What a methionine-lined face asks of a helical binder

The surface at issue is a strand-rich face of the copper chaperone PCu(A)C from the Bacteroidota/Chlorobiota group. Its centre is a run of methionines, greasy and flexible, broken by an arginine. A glutamate lies to one side, a second arginine and some small hydrophobic residues to the other, and a proline-bearing loop closes the far end. A binder here needs hydrophobic surface for the methionines and well-placed charges for their neighbours.

No binding was measured; the structures and the effects described here all come from a structure prediction model.

Target sequence: MLRKLFDTIARRNLSLGGVAALLLAACGTPQNHQTEEANGGITITQMWGTPGLAGRVSAAYGTIANHGTEPDSLITITSTAAPSIEVHQMVEQEGMMRMRGMKWPVVIAPGDSLALAPGGTHLMLMDLPQSLKVGDSITLRLRFARAGERGVRLAIGDRYLH

Starting binder sequence: MRKLTDEEIRELIKEIREYNRELAELLRKGEAGNISPERLERLKKAAERITALLAASKREGDKLYEKAMEDLEDFIAAFPAVAWKRALKKAAE

The two are predicted to dock like this:
């Protein structure tokens, strides 16, 4: 990410004829891909997940931001890596941390984010057909009522947590 | 390793729940970031050991086994919350 951003900035600085148009044209600039129309206002970042055994579960974390001006709803999540994906919340019950399912759809207000963090709201990949191990990578497809479908990579592991 | 007995699975459930209560208390008190690296590593190794034991003793359609797996999964899901808070504290130092 950092190297790609650096390359983009350097090329624009070296090619002065294009920089002014891109910087001044808030309406119509090609770099305005983050408008509600370009990406539906939804960004999905820092997705990662935990190992899990075949027949059991794995957790997934990340951030889903709605940069648009309208509410959007996460309707469903699918993956070939799991037959069912749910939104869960960690709660304290009887002095212990427990997972509880949340209802679909999950609404994300304009300008707001859904934080999927350990100890809070997260995704659960249910009934894994095969174990997920540190170093694995899977694809999730998230479907939003307004933004449509987004594909993201989910890295399995804990090296990015240390 | 031989298959675990019902009594051994019940003892694992008790152990898992004790660890979960420890994590829950740390999270409730806002003290998760203060857990020692040594204690955190011991809990991680305990989760790995118990996971291996239950995987080796898989019992299809067995309610006691399923209870043990559900308790283990709750504990495993709580562990990253504690580890995350500790990592944030270290990054702020």
């Amino acid at each position: 990410m950092l190297r790609k951003l650096f390359d983009t900035i350097a090329r624009r600085n070296l090619s002065l004829g294009g920089v002014a148009a891109l910087l001044l044209a808030a309406c119509g600039t090609p770099q305005n891909h983050q408008t509600e129309e370009a990406n539906g206002g939804i960004t999905i970042t820092q997705m990662w997940g935990t190992p899990g055994l075949a027949g059991r579960v794995s957790a997934a974390y990340g951030t889903i931001a709605n940069h648009g001006t309208e509410p959007d709803s996460l309707i469903t999540i699918t993956s070939t890596a799991a037959p069912s994906i749910e939104v869960h919340q960690m709660v304290e019950q009887e002095g212990m941390m427990r997972m509880r399912g949340m209802k679909w759809p999950v609404v994300i207000a304009p300008g707001d984010s859904l934080a999927l963090a350990p100890g809070g709201t997260h995704l659960m990949l249910m009934d894994l057909p095969q174990s997920l191990k540190v170093g694995d990578s899977i694809t999730l497809r998230l479907r939003f009522a307004r933004a449509g479908e987004r594909g993201v990579r989910l890295a399995i592991g804990d090296r990015y947590l240390h | 390793m031989r298959k675990l007995t019902d009594e051994e699975i019940r003892e694992l459930i008790k152990e898992i729940r004790e660890y979960n209560r420890e994590l829950a208390e740390l999270l409730r008190k806002g003290e998760a970031g203060n857990i020692s690296p040594e204690r955190l590593e011991r809990l991680k190794k305990a989760a790995e050991r118990i996971t291996a034991l239950l995987a080796a003793s898989k019992r299809e359609g067995d309610k006691l086994y399923e209870k043990a797996m559900e308790d283990l999964e709750d504990f495993i899901a709580a562990f990253p919350a504690v580890a995350w808070k500790r990592a944030l504290k270290k990054a702020a130092e």

The binder is a small protein of three helices. In the starting model, helix 1 lies along target Met96 and Met97, with binder Arg28 paired to target Glu92. Helix 3 sets acidic residues against target Arg56 and Arg98, and its later turns reach target Pro118. Helix 2 adds contacts at the edge. This starting design is the first reference. Each variant is compared with the current reference, which changes only when a variant beats it.

What follows from Arg21Trp on helix 1 together with Glu70Leu on helix 3? Arg21 lies on target Met96, while Glu70 only grazes target Arg56.

Prediction: the modelled interface is about as good as before, and the reference stays. Trp21 now sits against target Gly95 instead of Met96, Leu70 still only grazes Arg56, and the binder shifts, costing Trp84 its contact with Pro118. One modest contact replacing another may explain the near-tie.

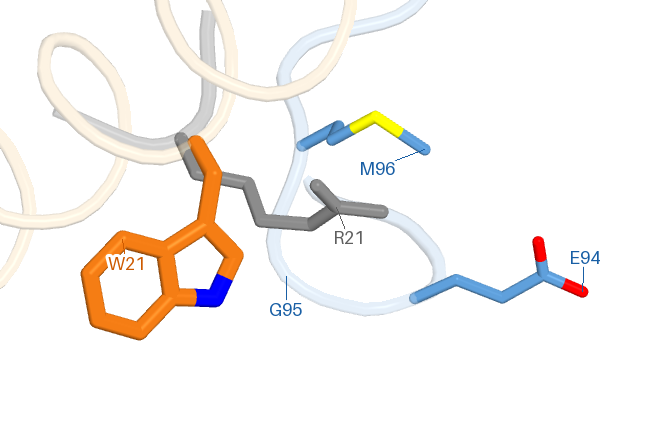
Arg21Trp near target Glu94, Gly95 and Met96, with the old side chain gray, the new one orange and the target residues blue. In every panel, a dashed line is a polar contact in that particular model; the text follows the consensus of the predictions, so the two can differ.

Can helix 3 do without two of its acids? The variant combines Glu66Gln and Glu73Tyr. Both glutamates form salt bridges with target Arg56, and Glu73 also touches Val57.

Prediction: this is a weaker binder by the model's estimate. Gln66 finds no lasting partner and Tyr73 only skims target Met99. The pose moves, and Arg28, Thr51 and Met69 lose their target contacts. Removing two negative charges that face an arginine is a likely cause.

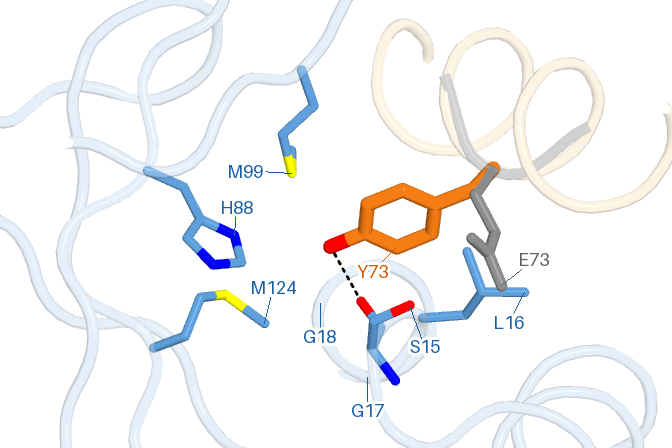
Glu73Tyr near target Met99, His88 and Met124, with the old binder laid onto the new pose.

How does the centre of helix 1 respond to an aromatic ring? Asn20Phe is joined by Glu70Asp. Asn20 lies against target Met96 and Met97, and its side chain hydrogen-bonds to the backbone of Met97. Glu70 barely reaches Arg56.

Prediction: computed binding goes down sharply. The model gives no placement it trusts, so new contacts cannot be read. Phe cannot make the hydrogen bond that Asn makes, which probably matters, though the two mutations are not separated.

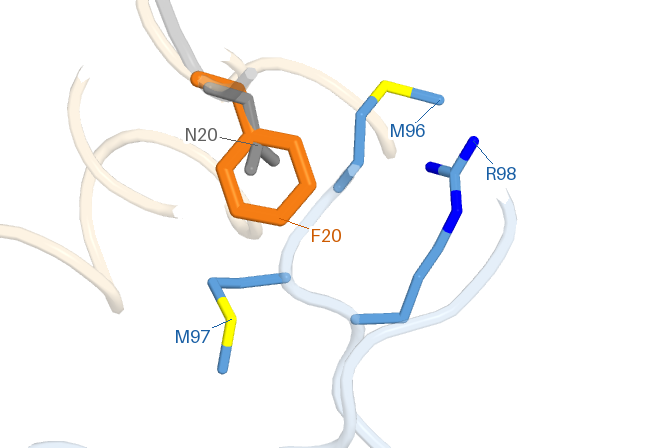
Asn20Phe near target Met96, Met97 and Arg98, with the variant laid onto the earlier design's pose.

Would a longer amide serve at the same position? Here Asn20Gln comes with Asp74Leu. Asp74, on helix 3, forms a salt bridge with target Arg98, and its side chain hydrogen-bonds to the backbone of Met99.

Prediction: the variant is far inferior by the score, again without a dependable pose. Leu74 can neither pair with Arg98 nor hydrogen-bond through its side chain, a plausible source of the trouble. Gln20 keeps the amide but is longer, and its share of the loss is unknown.

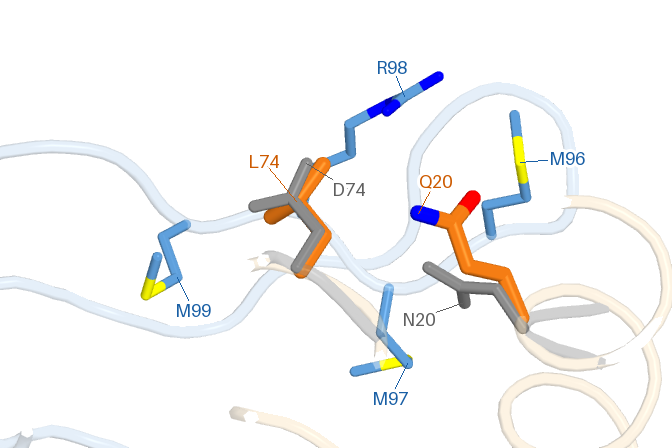
Asn20Gln and Asp74Leu near target Met96, Met97, Arg98 and Met99, with the variant laid onto the earlier design's pose.

What if both of these polar residues become hydrophobic? The mutations are Asn20Val and Asp74Phe, at the two positions that hydrogen-bond to the backbone of the methionine strand.

Prediction: the modelled interface deteriorates badly, and no reliable arrangement emerges. Neither new side chain can hydrogen-bond, and the charge facing Arg98 is gone. That fits the result, but does not show which change costs more.

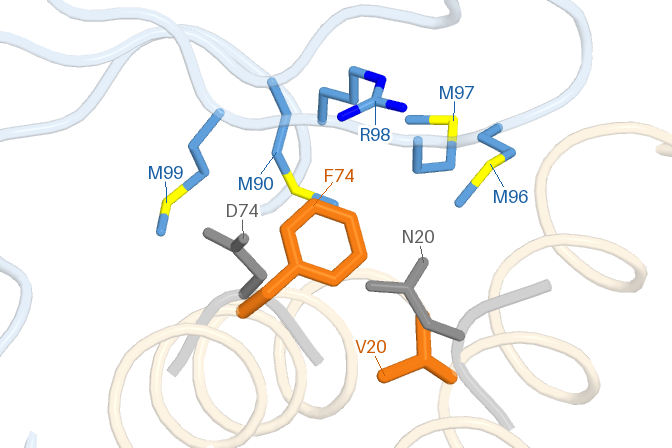
Asn20Val and Asp74Phe near target Met90, Met96, Met97, Arg98 and Met99.

Does Arg28 need its charge? Arg28Tyr is tried with Ala87Gly. Arg28 lies against target Glu92 and forms a salt bridge with it; Ala87, late in helix 3, has no steady contact with the target.

Prediction: binding is expected to stay about level, so the reference is unchanged. Tyr28 still rests on Glu92, and Gly87 remains away from the target. The retained contact may make up for the lost charge pair.

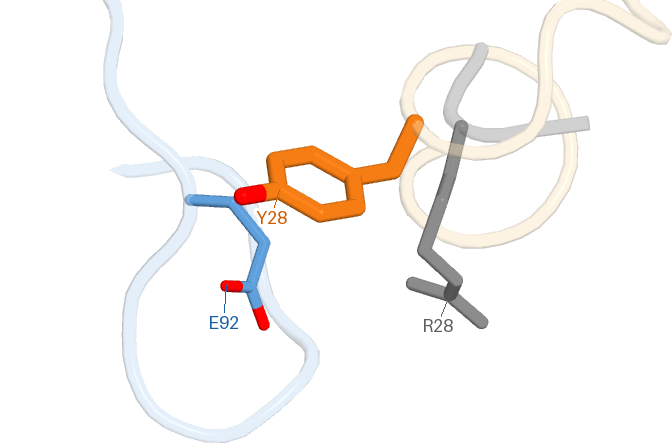
Arg28Tyr near target Glu92.

Can the acidic pair on helix 3 be altered side by side? The variant carries Glu73Arg and Asp74Ser. Glu73 bridges to target Arg56 and touches Val57; Asp74 pairs with Arg98 and holds the backbone of Met99.

Prediction: this pair is expected to diminish binding. Arg73 merely brushes Met99, while Ser74 keeps the hydrogen bond to its backbone but not the salt bridge. Thr51 and Glu66 also lose their contacts. Putting a positive charge near Arg56 and removing a negative one near Arg98 both look unfavourable.

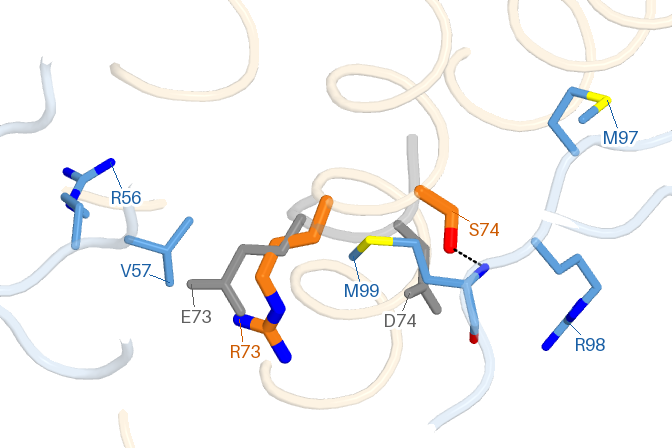
Glu73Arg and Asp74Ser near target Arg56, Val57, Met97, Arg98 and Met99.

How much does one methyl group on helix 3 contribute? Ala77Gly comes with Ala55Glu on helix 2. Ala77 nestles against target Met90 and Met99; Ala55 lightly touches Leu53.

Prediction: the score places this variant below the reference. Gly77 keeps only a faint contact with Met90, and Glu55 lightly meets Arg56. Glycine has no side chain to offer the methionines, a probable reason for the loss, although Ala55Glu could also contribute.

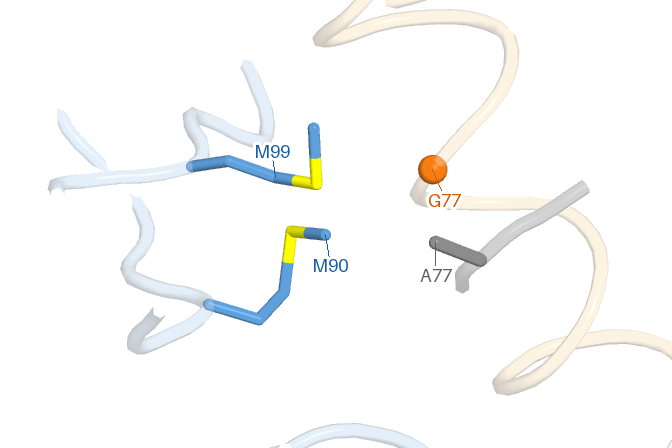
Ala77Gly near target Met90 and Met99.

Is there room for a larger side chain next door? Ala78Leu is combined with Asp71Ser. Ala78 sits on target Met97, and Asp71 forms a salt bridge with Arg98.

Prediction: computed binding drops by a wide margin, with no confident model to inspect. Serine cannot replace the charge facing Arg98, and leucine is much bulkier than alanine. Either could be responsible, and the two are not tested apart.

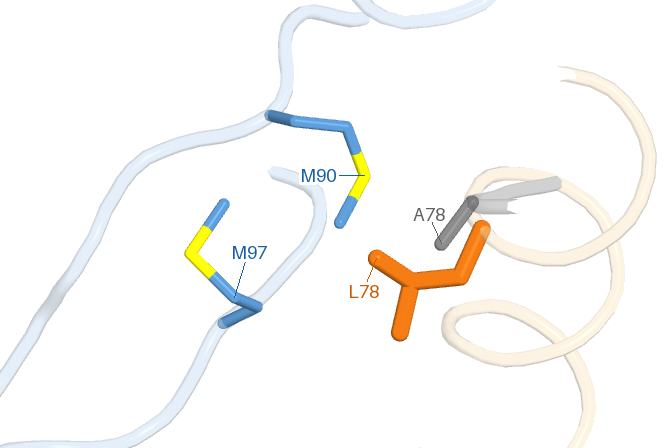
Ala78Leu near target Met90 and Met97.

And a smaller enlargement? Ala78Val is paired with Ala81Gly. Ala78 touches target Met97; Ala81 lies on Pro118.

Prediction: this variant and the reference are nearly equal by the score, so nothing is carried forward. Val78 still meets Met97, and Gly81 lightly touches Pro118 and Gly119. The pose shifts, however, and Leu27, Arg28 and Thr51 lose contacts. Those losses would suggest a weaker interface, so the contacts do not explain the tie.

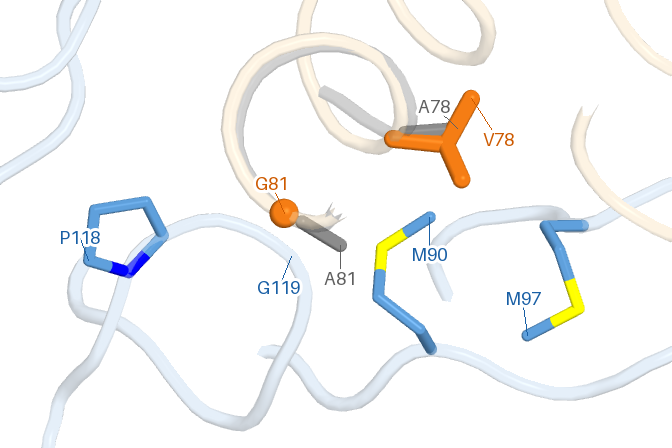
Ala78Val and Ala81Gly near target Met90, Met97, Pro118 and Gly119, with the old binder laid onto the new pose.

What does a charge reversal at position 66 do? Glu66Lys is tested with Arg21Leu. Glu66 pairs with target Arg56, and Arg21 lies on Met96.

Prediction: a weaker binder is expected. Leu21 touches both Gly95 and Met96, but Lys66 has no steady target contact. Lysine and Arg56 carry like charges, so the fault more likely lies at position 66, though this variant cannot prove it.

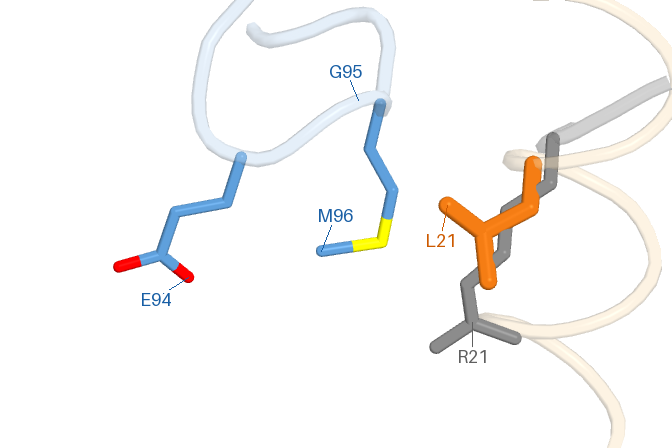
Arg21Leu near target Glu94, Gly95 and Met96.

Can a hydrophobic residue take over from Glu73? Glu73Leu accompanies Arg17Lys. Glu73 bridges to target Arg56 and touches Val57. Arg17 lies on Met96, with its positive charge close to that of Arg98.

Prediction: the modelled interface is poorer. Lys17 stays on Met96, and Leu73 turns to Met99. The binder shifts, and contacts from Arg28, Thr51 and Glu66 disappear. Leucine gains a greasy neighbour but cannot answer the charge on Arg56, which may be why the exchange does not pay.

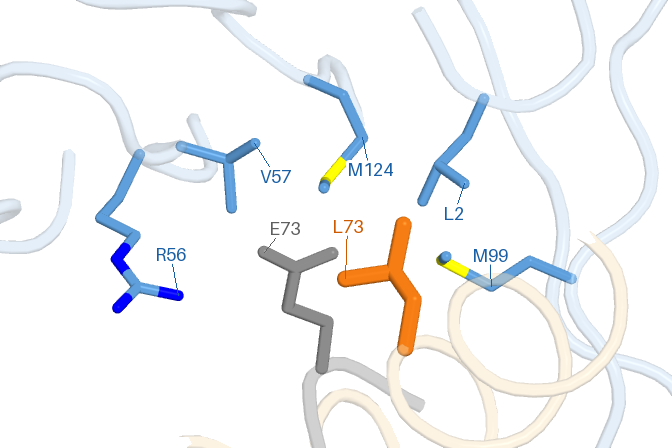
Glu73Leu near target Arg56, Val57, Met99 and Met124.

Would a neutral side chain of similar size do at position 73? Glu73Gln is tried with Lys44Ser. Glu73 serves Arg56 and Val57, while Lys44, on helix 2, pairs with target Asp158.

Prediction: binding is modelled as weaker. Gln73 makes no steady contact. Ser44 meets target Met1 and Trp84 gains target Trp48, but the shifted pose loses contacts from Thr51, Glu66 and Met69. Each mutation removes a charge that had an opposite partner, a reasonable explanation for the decline.

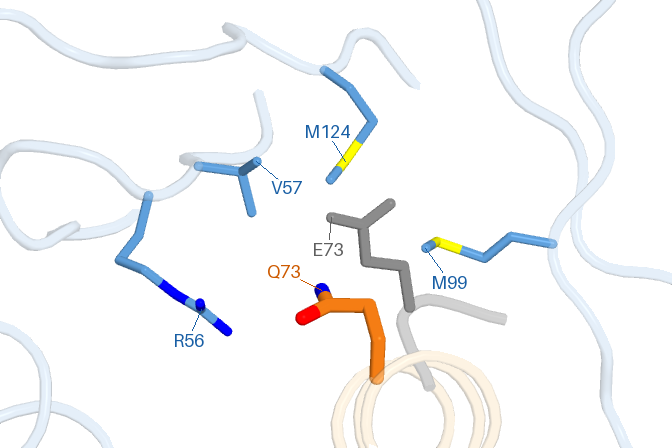
Glu73Gln near target Arg56, Val57, Met99 and Met124.

What if helix 1 gains both a branched and an aromatic residue? The mutations are Asn20Ile and Arg21Tyr. Asn20 touches Met96 and Met97 and holds the backbone of Met97; Arg21 lies on Met96.

Prediction: the outcome is much worse than the reference, and the pose is too uncertain to interpret. Isoleucine cannot hydrogen-bond through its side chain, so Asn20Ile is the likelier culprit, but Arg21Tyr is not cleared.

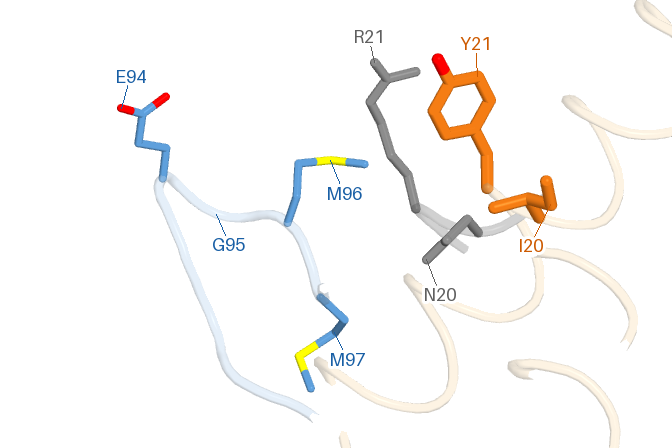
Asn20Ile and Arg21Tyr near target Glu94, Gly95, Met96 and Met97.

Can the basic residues of helix 1 be trimmed? Arg17Lys comes with Arg28Ile. Arg17 lies on Met96 near the like-charged Arg98, and Arg28 pairs with Glu92.

Prediction: this combination is inferior by the score. Lys17 still covers Met96 and Ile28 still touches Glu92. Ile28 has no polar group to offer the glutamate, whereas the tyrosine tried earlier does; that may account for the difference, but Arg17Lys also clouds the comparison.

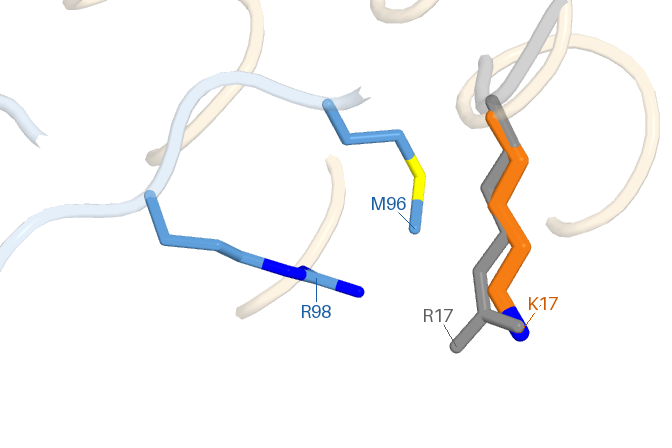
Arg17Lys near target Met96 and Arg98.

What do two larger aromatic residues do, one on each main helix? Ala24Tyr is joined by Met69Phe. Ala24 touches target Met96 and Met97, and Met69 lies on Arg56.

Prediction: the modelled interface improves, and this variant becomes the new reference, carrying both mutations forward. Tyr24 spreads across Glu92, Gly95, Met96 and Met97; Phe69 reaches Leu53 as well as Arg56. Arg28 loses Glu92 and Thr51 loses Leu53. The broader aromatic contacts probably outweigh those losses, though the credit cannot be divided.

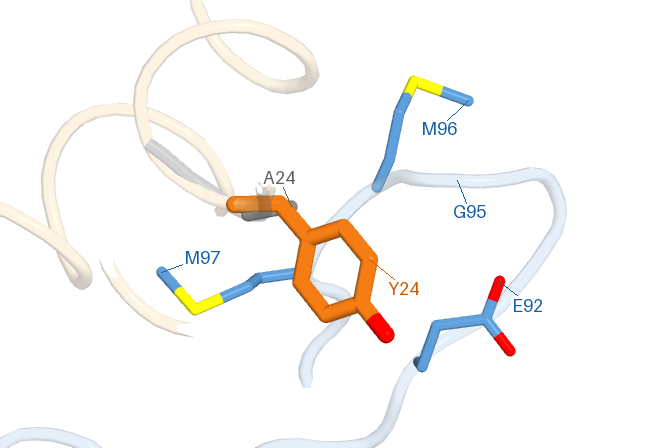
Ala24Tyr near target Glu92, Gly95, Met96 and Met97.

Can the end of helix 3 use the proline loop differently? On the new reference, Pro80Ile is combined with Trp84Asn. Pro80 touches target Tyr61, Pro118 and Arg159, while Trp84 now only grazes His162.

Prediction: the pair is expected to boost binding, and both mutations join the reference. Ile80 meets Tyr61, Pro118 and Tyr160, Asn84 settles on Pro118, and neighbouring Phe79 gains Leu161. More hydrophobic contact around position 80 is a likely reason, with Asn84's share unresolved.

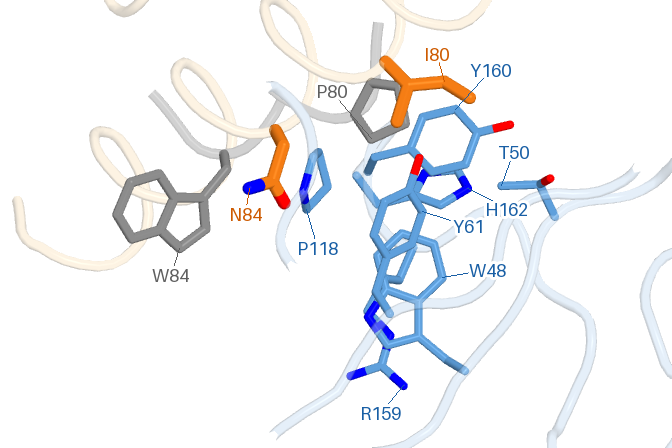
Pro80Ile and Trp84Asn near target Tyr61, Pro118, Arg159, Tyr160 and His162.

The best design overall is therefore the start plus Ala24Tyr, Met69Phe, Pro80Ile and Trp84Asn. Its predicted binding is far better than that of the start, and its modelled interface is confident.

Final binder sequence: MRKLTDEEIRELIKEIREYNRELYELLRKGEAGNISPERLERLKKAAERITALLAASKREGDKLYEKAFEDLEDFIAAFIAVANKRALKKAAE

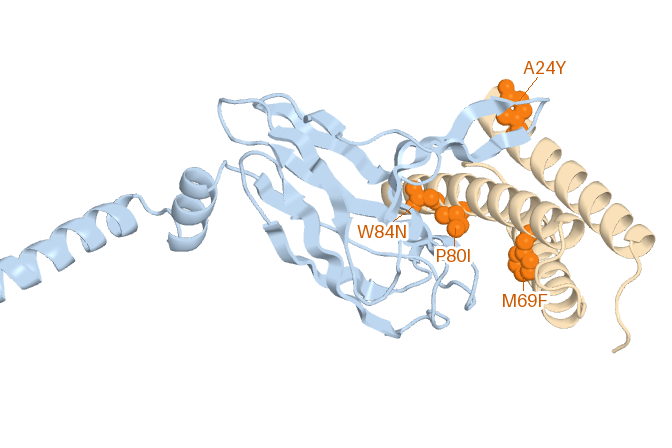
The whole final complex, with the target pale blue, the binder pale orange and the side chains that differ from the start shown as orange spheres.

What does this target want from a binder? On helix 1, the predictions favor keeping Asn20, whose side chain meets both the methionines and their backbone: every replacement tried, even glutamine, goes with a large loss, always alongside another mutation. Beside it, position 24 appears to suit a broad aromatic such as tyrosine. Position 21 looks more forgiving, and position 28 accepts tyrosine in place of arginine.

On helix 3, the predictions favor acids facing the target's two arginines: Glu66 and Glu73 toward Arg56, Asp71 and Asp74 toward Arg98. Every variant that replaces one of them scores worse, though always in combination. Position 77 seems to need at least alanine's methyl group against Met90 and Met99. Position 78 tolerates valine, while leucine appears only in a failing pair. Phenylalanine at 69 and isoleucine at 80 belong to the improved pairs, and both add hydrophobic contact at the edges.

The predictions advise against placing positive charge near Arg56, stripping negative charge from around Arg98, or trading the hydrogen bond at position 20 for grease. They favor adding hydrophobic surface around these polar anchors, not in place of them.